Engineer: The target is a DUF3846 domain-containing protein, possibly just one domain of it: MFYVLINSKGIDIRESKKMLTLKEMQNLVGIEGEPAYIEVASYQSFSDKSITMICDEEFLMKECQPTCKTIEGTVIHGQVLIVGTNAKKDDFDLLTGEQVLIVRREVLLARLLRPR

The starting antibody Fv, with each chain numbered sequentially: VH: EVKLLESGGGLVQPGGSQKLSCAASGFPLFFYRMSWVRQAPGKGLEWIGEINDIYADENYTPSLKDKFIISRDNAKNTLYLQMSKVRSEDTALYYCARNRLRPLYYWGQGTTLTVSS VL: DIVMTQAAFSNPVTLGTSASISCRSSKSAGGSNRFKYLYWYLQKPGQSPQLLIYQGSNRASGVPDRFSSSGSGTDFTLRISRVEAEDVGVYYCAQKFDHFTTFGGGTKLEIK

Co-folded model of the target and the binder:
């Protein structure tokens, strides 16, 4: 099972055997070793509606680069964590390999970080 | 389509309790910070507080902290504002609103609480 | 605790001319750029508040480009060029600080 990070270097696909804890998600989204206060940036940006984007809710107060956009056109700065949600949309879950392929095909990267 | 509908207002006696509801549709309540805002007759907007389900926490305007409790029911996709020991200055139009990174422009129409004197 | 201060009335303006609405924050959050957490709302008579400007200078969907926001430090301004009759209402600034939202007292736009 997987989760995806978007950062200034591009798309980083990571394997995990268990779902990330809240603290782990805060550390992954955090900037310069500072854990972030996290927020759902979008749950509608992908054709699979169980794929969710998570970001630093305070990224505009921090000096970080644009990394991706939501389908609604919001430019997100800093590290973005992409995970799944369960069928009831009341908890987070890891991505399947199929969902990772959807993320790679559909994510809207900031202009400077276009994937291949 | 995102919609927010407040209810549960009406006439309440001083010292009483009341619980307001905000029915949300078009989005899962879990993903969003949800706020309560009130407006007394002829006065400005006053933010009461918000609930954040990712962190399971609540934040309130400090002077209002002991009067209000914000809660939610995910199965009903409904936000609540519980108030106690109401006074005449609690007479207001009460709004719920969806708070988010992008513009906060989903507001309900409000429900009026009137505290009889 | 943050206090957001607005004058209760704008300087009266003629339709088609410009208006400016000022907002001041009581606290500069230790050198942080507070402009990025500035929001502007319009409440037309008998309506719910509507978002005009978010996160400093970004216009909400459907808000015309004759609305703009500027500021630095603790002093902020909403500018409305080519004022129309539909712009009448009360304008609120707001700021998020440390997970709290604080509204200004509101400024009523006056037309001559």
């Amino acid at each position: 099972m997987f989760y995806v990070l978007i950062n200034s270097k591009g798309i980083d696909i990571r394997e995990s055997k268990k779902m990330l804890t809240l603290k782990e998600m805060q550390n992954l989204v955090g900037i310069e070793g500072e854990p972030a206060y996290i927020e759902v940036a979008s749950y509608q940006s992908f054709s699979d509606k169980s794929i969710t984007m998570i970001c630093d809710e305070e990224f505009l107060m921090k000096e970080c680069q644009p990394t991706c956009k939501t389908i609604e056109g919001t430019v997100i700065h800093g590290q973005v964590l992409i995970v799944g949600t369960n069928a009831k949309k009341d908890d987070f879950d890891l991505l399947t390999g199929e969902q990772v392929l959807i993320v790679r095909r559909e994510v809207l990267l900031a202009r400077l970080l276009r994937p291949r | 389509e995102v919609k927010l509908l407040e209810s549960g207002g009406g006439l309440v006696q001083p010292g009483g309790s009341q619980k307001l509801s905000c029915a949300a549709s078009g989005f899962p309540l879990f993903f969003y910070r949800m706020s309560w805002v009130r407006q007394a007759p002829g006065k400005g907007l006053e933010w009461i507080g918000e609930i954040n389900d990712i962190y399971a926490d609540e934040n309130y305007t400090p002077s209002l902290k002991d009067k209000f409790i914000i809660s939610r029911d995910n199965a009903k996709n409904t936000l609540y504002l519980q108030m106690s020991k109401v006074r005449s200055e609690d007479t207001a139009l009460y709004y719920c609103a969806r708070n988010r990174l992008r513009p906060l422009y989903y507001w309900g129409q409000g429900t009026t609480l009137t505290v009889s004197s | 605790d943050i206090v957001m201060t607005q004058a209760a009335f704008s300087n009266p303006v003629t339709l088609g001319t410009s208006a400016s609405i000022s907002c001041r924050s009581s606290k500069s959050a230790g050198g942080s750029n507070r402009f990025k957490y500035l929001y502007w709302y319009l409440q037309k008579p008998g309506q719910s508040p509507q978002l005009l400007i978010y996160q400093g200078s970004n216009r909400a969907s459907g808000v015309p480009d004759r609305f703009s926001s500027s500021g630095s430090g603790t002093d902020f301004t909403l500018r409305i060029s080519r004022v129309e009759a539909e712009d009448v209402g009360v304008y609120y600034c707001a700021q998020k600080f440390d997970h709290f939202t604080t509204f200004g007292g509101g400024t009523k736009l006056e037309i001559k």

Analyst: All structures and binding effects here are computed by a model, not measured.

Engineer: Round one pairs heavy Tyr55→Leu with light Tyr37→Val. In CDR-H2, Tyr55 packs against target Leu22, Gln26, Tyr37 and Ile38 and hydrogen-bonds to the Ile38 backbone. Light Tyr37 touches target Met61.

Analyst: That is predicted to be severely damaging. No reliable pose emerges, perhaps because the smaller side chains cannot replace two aromatic rings.

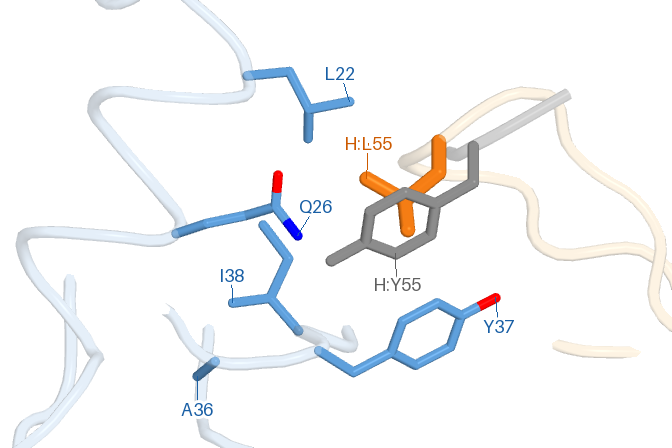
Heavy Tyr55→Leu near target Leu22, Gln26, Tyr37 and Ile38, with the old side chain gray, the new orange and the target blue. Here and below, any dashes link polar atoms that lie close in one sampled model; some don't hold up in repeat predictions, and the text doesn't count them.

Engineer: What about light His99→Lys and Phe100→Leu in CDR-L3? His99 touches target Tyr37 and hydrogen-bonds to Glu57; Phe100 has no lasting contact.

Analyst: The pair is predicted to be neutral and isn't kept. Lys99 retains the Tyr37 contact without the hydrogen bond, which seems dispensable.

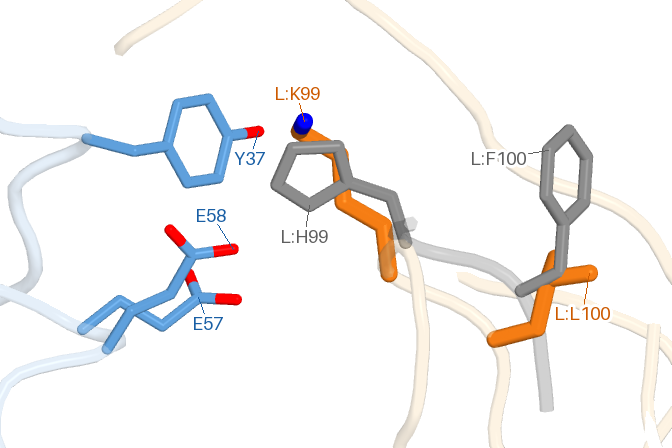
Light His99→Lys and Phe100→Leu with target Tyr37, Glu57 and Glu58.

Engineer: And heavy Arg102→Phe with light Ser32→Gly? Arg102, in CDR-H3, hydrogen-bonds to the target Glu72 backbone; Ser32 makes no stable contact.

Analyst: They are predicted to be tolerated, without gain. Phe102 only grazes target Glu39 and Thr74, so the arginine's bond probably contributes little.

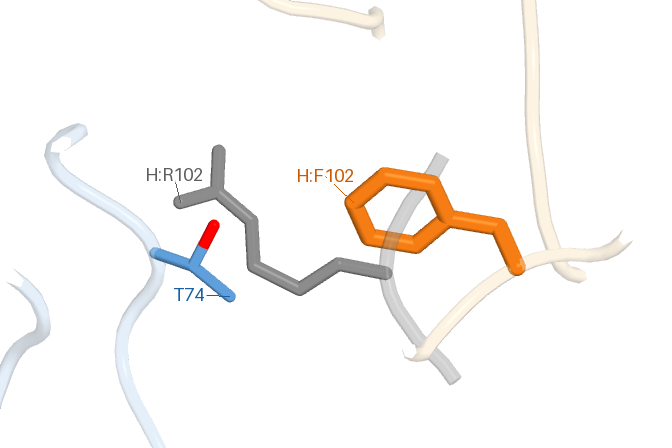
Heavy Arg102→Phe near target Thr74, with the old binder overlaid on the new pose.

Engineer: In CDR-H1, heavy Phe30 lies against target Asp90, Asp91 and Phe92, and heavy Tyr32 against Tyr43. How do Phe30→Tyr and Tyr32→Arg fare?

Analyst: The calculation disfavors them and finds no dependable pose. Added polarity may suit these packing positions poorly.

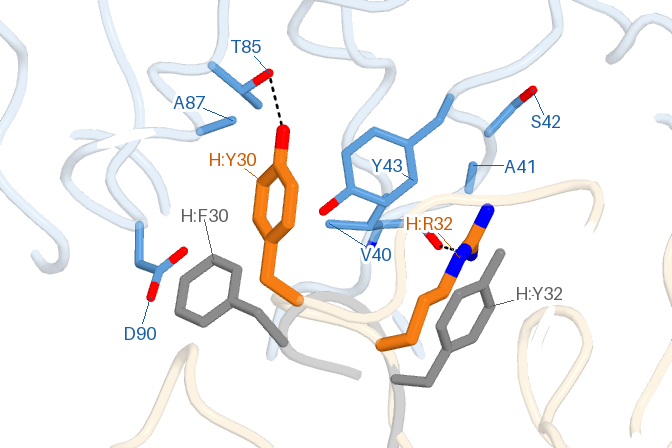
Heavy Phe30→Tyr and Tyr32→Arg near target Val40, Tyr43 and Asp90.

Engineer: Take heavy Pro28→Arg and Phe31→Arg. Both original residues touch target Tyr43 and Lys89, and Phe31 also reaches Val40, Thr85 and Phe92.

Analyst: The score hardly moves, so neither is adopted. Arg28 has no lasting partner and Arg31 keeps only Tyr43. The pose shifts, and a new salt bridge from heavy Arg33 to target Glu39 may help compensate.

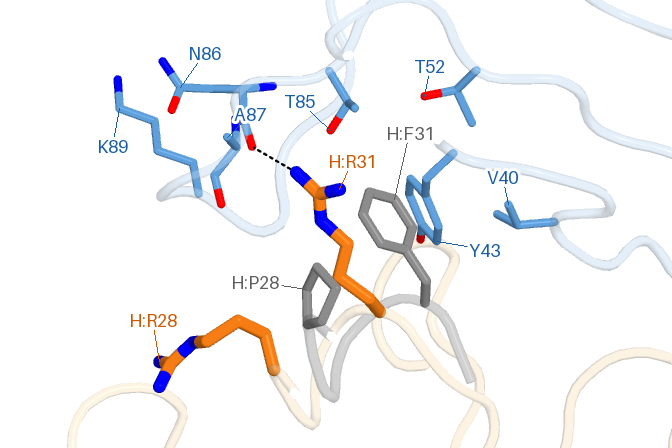
Heavy Pro28→Arg and Phe31→Arg near target Val40, Tyr43, Thr85 and Lys89.

Engineer: Next come heavy Ile54→Val and Arg102→Gln. Ile54 rests on target Ile38 and Phe92, while Arg102 has its Glu72 backbone bond.

Analyst: These are predicted to be neutral, and the starting design stays. Val54 holds Phe92 alone and Gln102 brushes Thr74, suggesting some leeway at both positions.

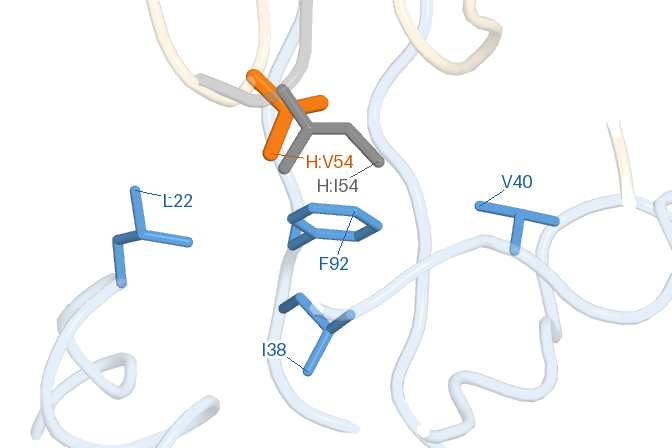
Heavy Ile54→Val near target Ile38 and Phe92.

Engineer: Suppose heavy Pro28→Ser accompanies Phe30→Tyr, altering the contacts with target Tyr43 and Lys89, and with Asp90 through Phe92?

Analyst: That scores below the best design so far, and the pose is uncertain. Serine may loosen the loop, though Tyr30 is common to this loss and an earlier one.

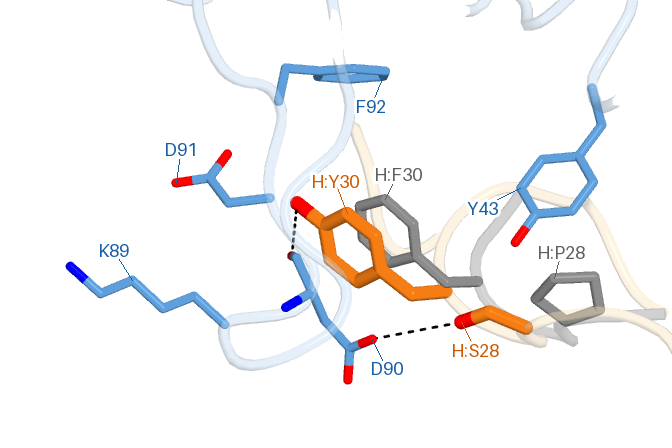
Heavy Pro28→Ser and Phe30→Tyr near target Tyr43, Lys89, Asp90 and Phe92.

Engineer: How about heavy Phe30→Trp and Tyr32→Lys, replacing the rings on target Asp90 through Phe92 and on Tyr43?

Analyst: They are predicted to be deleterious, with no trustworthy pose. Extra bulk at 30 or charge at 32 could be responsible.

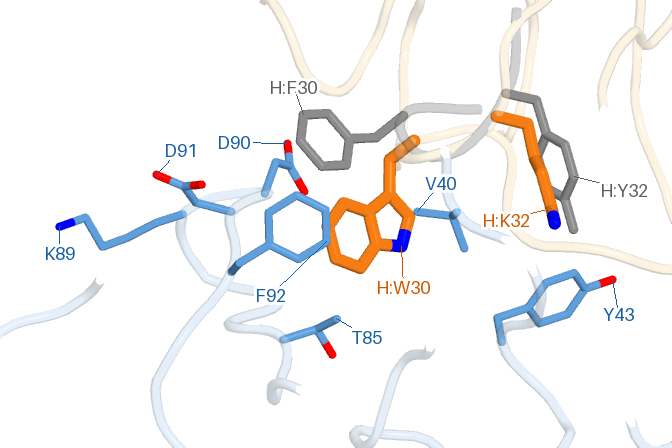
Heavy Phe30→Trp and Tyr32→Lys near target Tyr43, Asp90 and Phe92.

Engineer: Now heavy Tyr32→Phe joins light His99→Lys. Tyr32 touches target Tyr43; His99 meets target Tyr37 and Glu57.

Analyst: The calculation favors this pair, and both carry forward. Phe32 keeps Tyr43, Lys99 keeps only Tyr37, and heavy Pro28 and Phe31 gain target Ala87. Since Lys99 appeared in a neutral pair, shedding the hydroxyl at 32 may be what helps, though that isn't isolated.

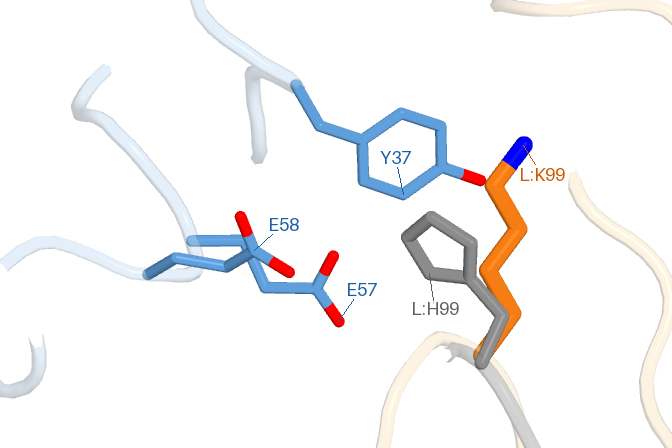
Light His99→Lys with target Tyr37, Glu57 and Glu58.

Engineer: On that design, heavy Phe30 touches target Asp90, and light framework Tyr54 hydrogen-bonds to Thr74. What of Phe30→Tyr with Tyr54→Arg?

Analyst: It is predicted to be damaging. Tyr30 adds a hydrogen bond to the Asp90 backbone, but Arg54 finds no stable partner and the pose shifts. Every pair containing Tyr30 has lost, hinting that its hydroxyl fits poorly.

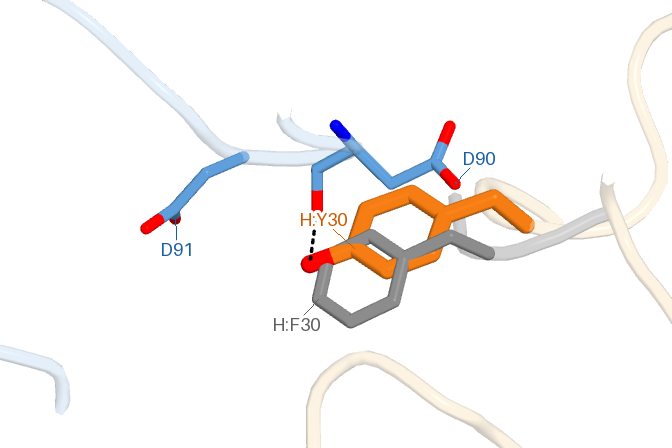
Heavy Phe30→Tyr beside target Asp90 and Asp91.

Engineer: Consider heavy Leu101→Phe and light Lys96→Asp. Leu101, in CDR-H3, contacts target Ala41, Thr74 and Ile76; Lys96 forms a salt bridge with Glu57.

Analyst: This is predicted to be advantageous, and both are kept. Phe101 packs against target Glu39, Ala41, Cys55, Phe59 and Thr74, and its backbone hydrogen-bonds to Glu39. Asp96 loses the bridge, but heavy Arg102 now meets Glu57. The ring plausibly fills this largely hydrophobic patch better.

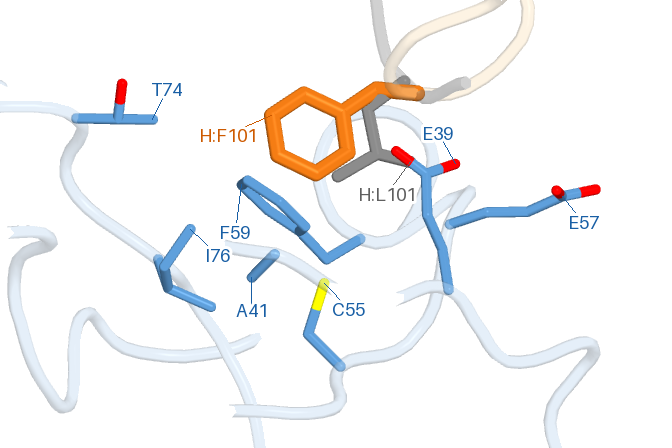
Heavy Leu101→Phe near target Glu39, Ala41, Cys55 and Phe59, with the old binder overlaid on the new pose.

Engineer: Then heavy Tyr55→Arg with light Tyr39→Val? Tyr55 still spans target Leu22, Gln26, Tyr37 and Ile38, while Tyr39 grazes Met61.

Analyst: They score below the best design so far. Arg55 keeps Tyr37 and forms a salt bridge with Glu57, and Val39 has no lasting contact. The bridge apparently cannot repay the lost packing and backbone bond.

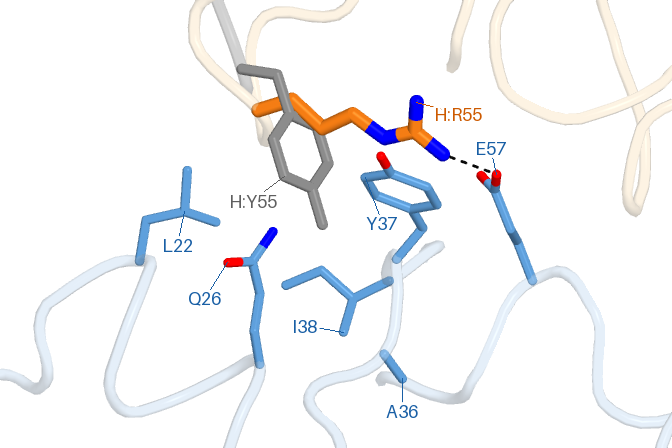
Heavy Tyr55→Arg near target Leu22, Tyr37, Ile38 and Glu57.

Engineer: What about heavy Arg33→Lys and Phe101→Leu? Arg33 touches target Tyr37 and pairs with Glu57; Phe101 covers the patch around Cys55 and Phe59.

Analyst: The calculation strongly disfavors them. Lys33 bridges Glu39 and Glu57 but leaves Tyr37, and Leu101 retains only Ala41 and Thr74. That supports a ring at 101, although Lys33 may share the blame.

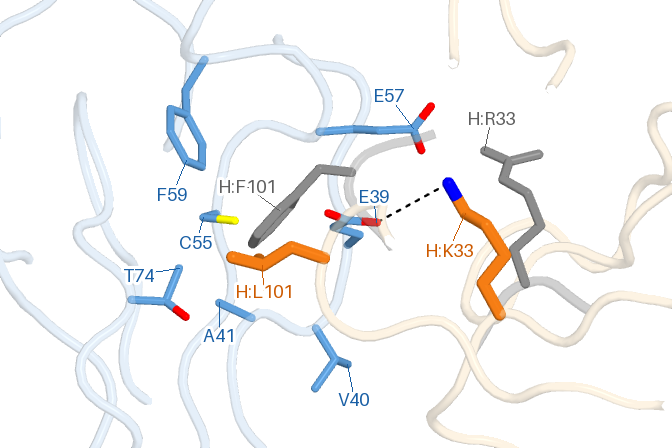
Heavy Arg33→Lys and Phe101→Leu near target Glu39, Ala41, Glu57 and Phe59.

Engineer: Heavy Phe31 now lies on target Thr85, Asp91 and Phe92, and heavy Phe32 on Val40. How do Phe31→Leu and Phe32→Tyr do?

Analyst: They are predicted to be deleterious. Leu31 touches Val40, Tyr43, Thr85 and Phe92, and Tyr32 keeps Val40. The contacts offer no clear explanation, though the result fits a preference for phenylalanine at 32.

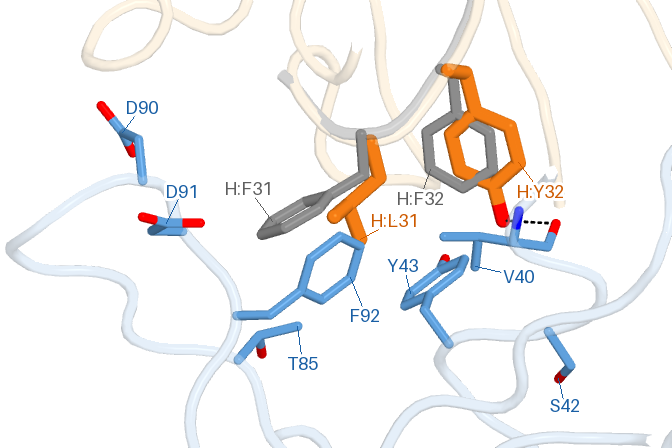
Heavy Phe31→Leu and Phe32→Tyr near target Val40, Tyr43, Thr85 and Phe92.

Engineer: And heavy Phe31→Tyr with Tyr55→Trp, enlarging the rings on target Thr85, Asp91 and Phe92, and on Leu22, Gln26, Tyr37 and Ile38?

Analyst: These are disfavored by the calculation. Tyr31 hydrogen-bonds to Thr85, and Trp55 keeps the backbone bond while trading Leu22 for Ala36. Heavy Arg100 and Phe101 both lose target Thr74, so the added bulk may unsettle CDR-H3.

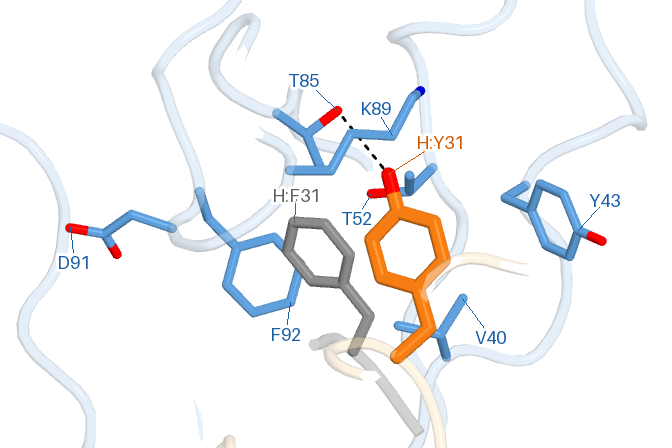
Heavy Phe31→Tyr near target Val40, Tyr43, Thr85 and Phe92.

Engineer: What happens with light Arg34→Glu and Tyr54→Thr? Arg34, in CDR-L1, has no stable contact, and Tyr54 now rests on target Leu60.

Analyst: They are predicted to be beneficial, and both carry forward. Glu34 has no steady partner either, and Thr54 only skims Leu60, so the contacts leave the gain unexplained.

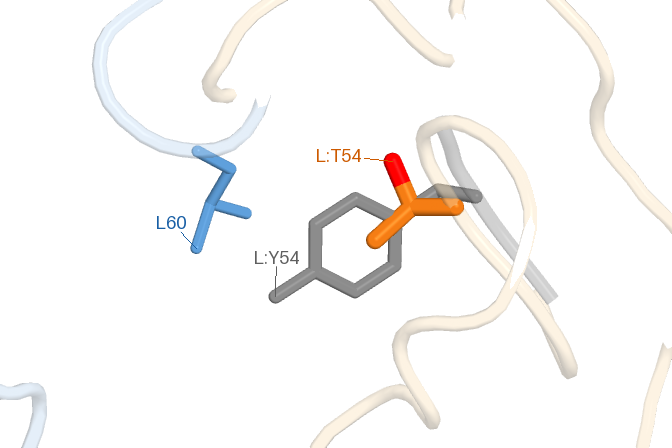
Light Tyr54→Thr beside target Leu60.

Engineer: Take heavy Phe27→Gly and Tyr55→Lys. Phe27 touches target Tyr43, and Tyr55 holds Leu22, Gln26, Tyr37 and Ile38.

Analyst: That scores far below the best design so far. Gly27 scarcely reaches Tyr43, and Lys55 merely brushes Tyr37. Losing both rings probably strips away too much packing.

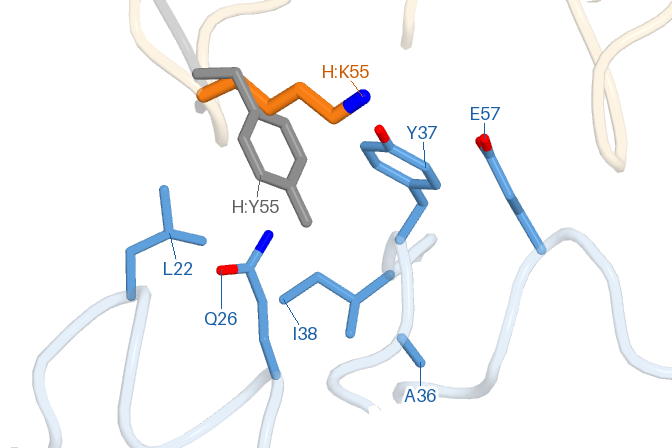
Heavy Tyr55→Lys near target Leu22, Gln26, Tyr37 and Ile38.

Engineer: Which design comes out best overall?

Analyst: The one with heavy Tyr32→Phe and Leu101→Phe, plus light Arg34→Glu, Tyr54→Thr, Lys96→Asp and His99→Lys. It scores far above the start, with a confidently predicted interface: VH: EVKLLESGGGLVQPGGSQKLSCAASGFPLFFFRMSWVRQAPGKGLEWIGEINDIYADENYTPSLKDKFIISRDNAKNTLYLQMSKVRSEDTALYYCARNRFRPLYYWGQGTTLTVSS VL: DIVMTQAAFSNPVTLGTSASISCRSSKSAGGSNEFKYLYWYLQKPGQSPQLLITQGSNRASGVPDRFSSSGSGTDFTLRISRVEAEDVGVYYCAQDFDKFTTFGGGTKLEIK

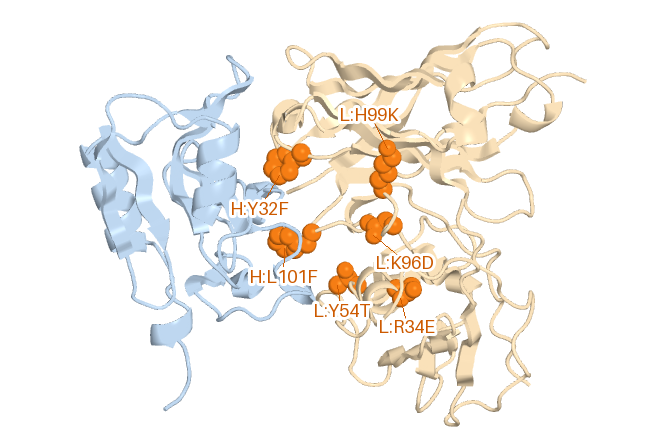
The final complex, with the target pale blue, the binder pale orange and the changed side chains as orange spheres.

Engineer: What does this target want from a binder?

Analyst: The predictions favor aromatic packing from the heavy chain. That means Tyr55 against target Leu22, Gln26, Tyr37 and Ile38, with its backbone hydrogen bond, and Phe101 on Glu39, Ala41, Cys55 and Phe59. Phenylalanines at heavy 27, 30, 31 and 32 cover target Tyr43, Asp90, Phe92 and Val40 respectively. Heavy Arg33 and Arg102 supply positive charge to target Glu57, while the light chain rests on Leu60 and Met61.

Heavy 54 and 102 tolerated changes in the starting design. The calculations argue against replacing heavy Tyr55, enlarging Phe30, putting positive charge at heavy 32, or trading ring packing for a salt bridge. Because every mutation came in a pair, these single-position preferences remain inferences.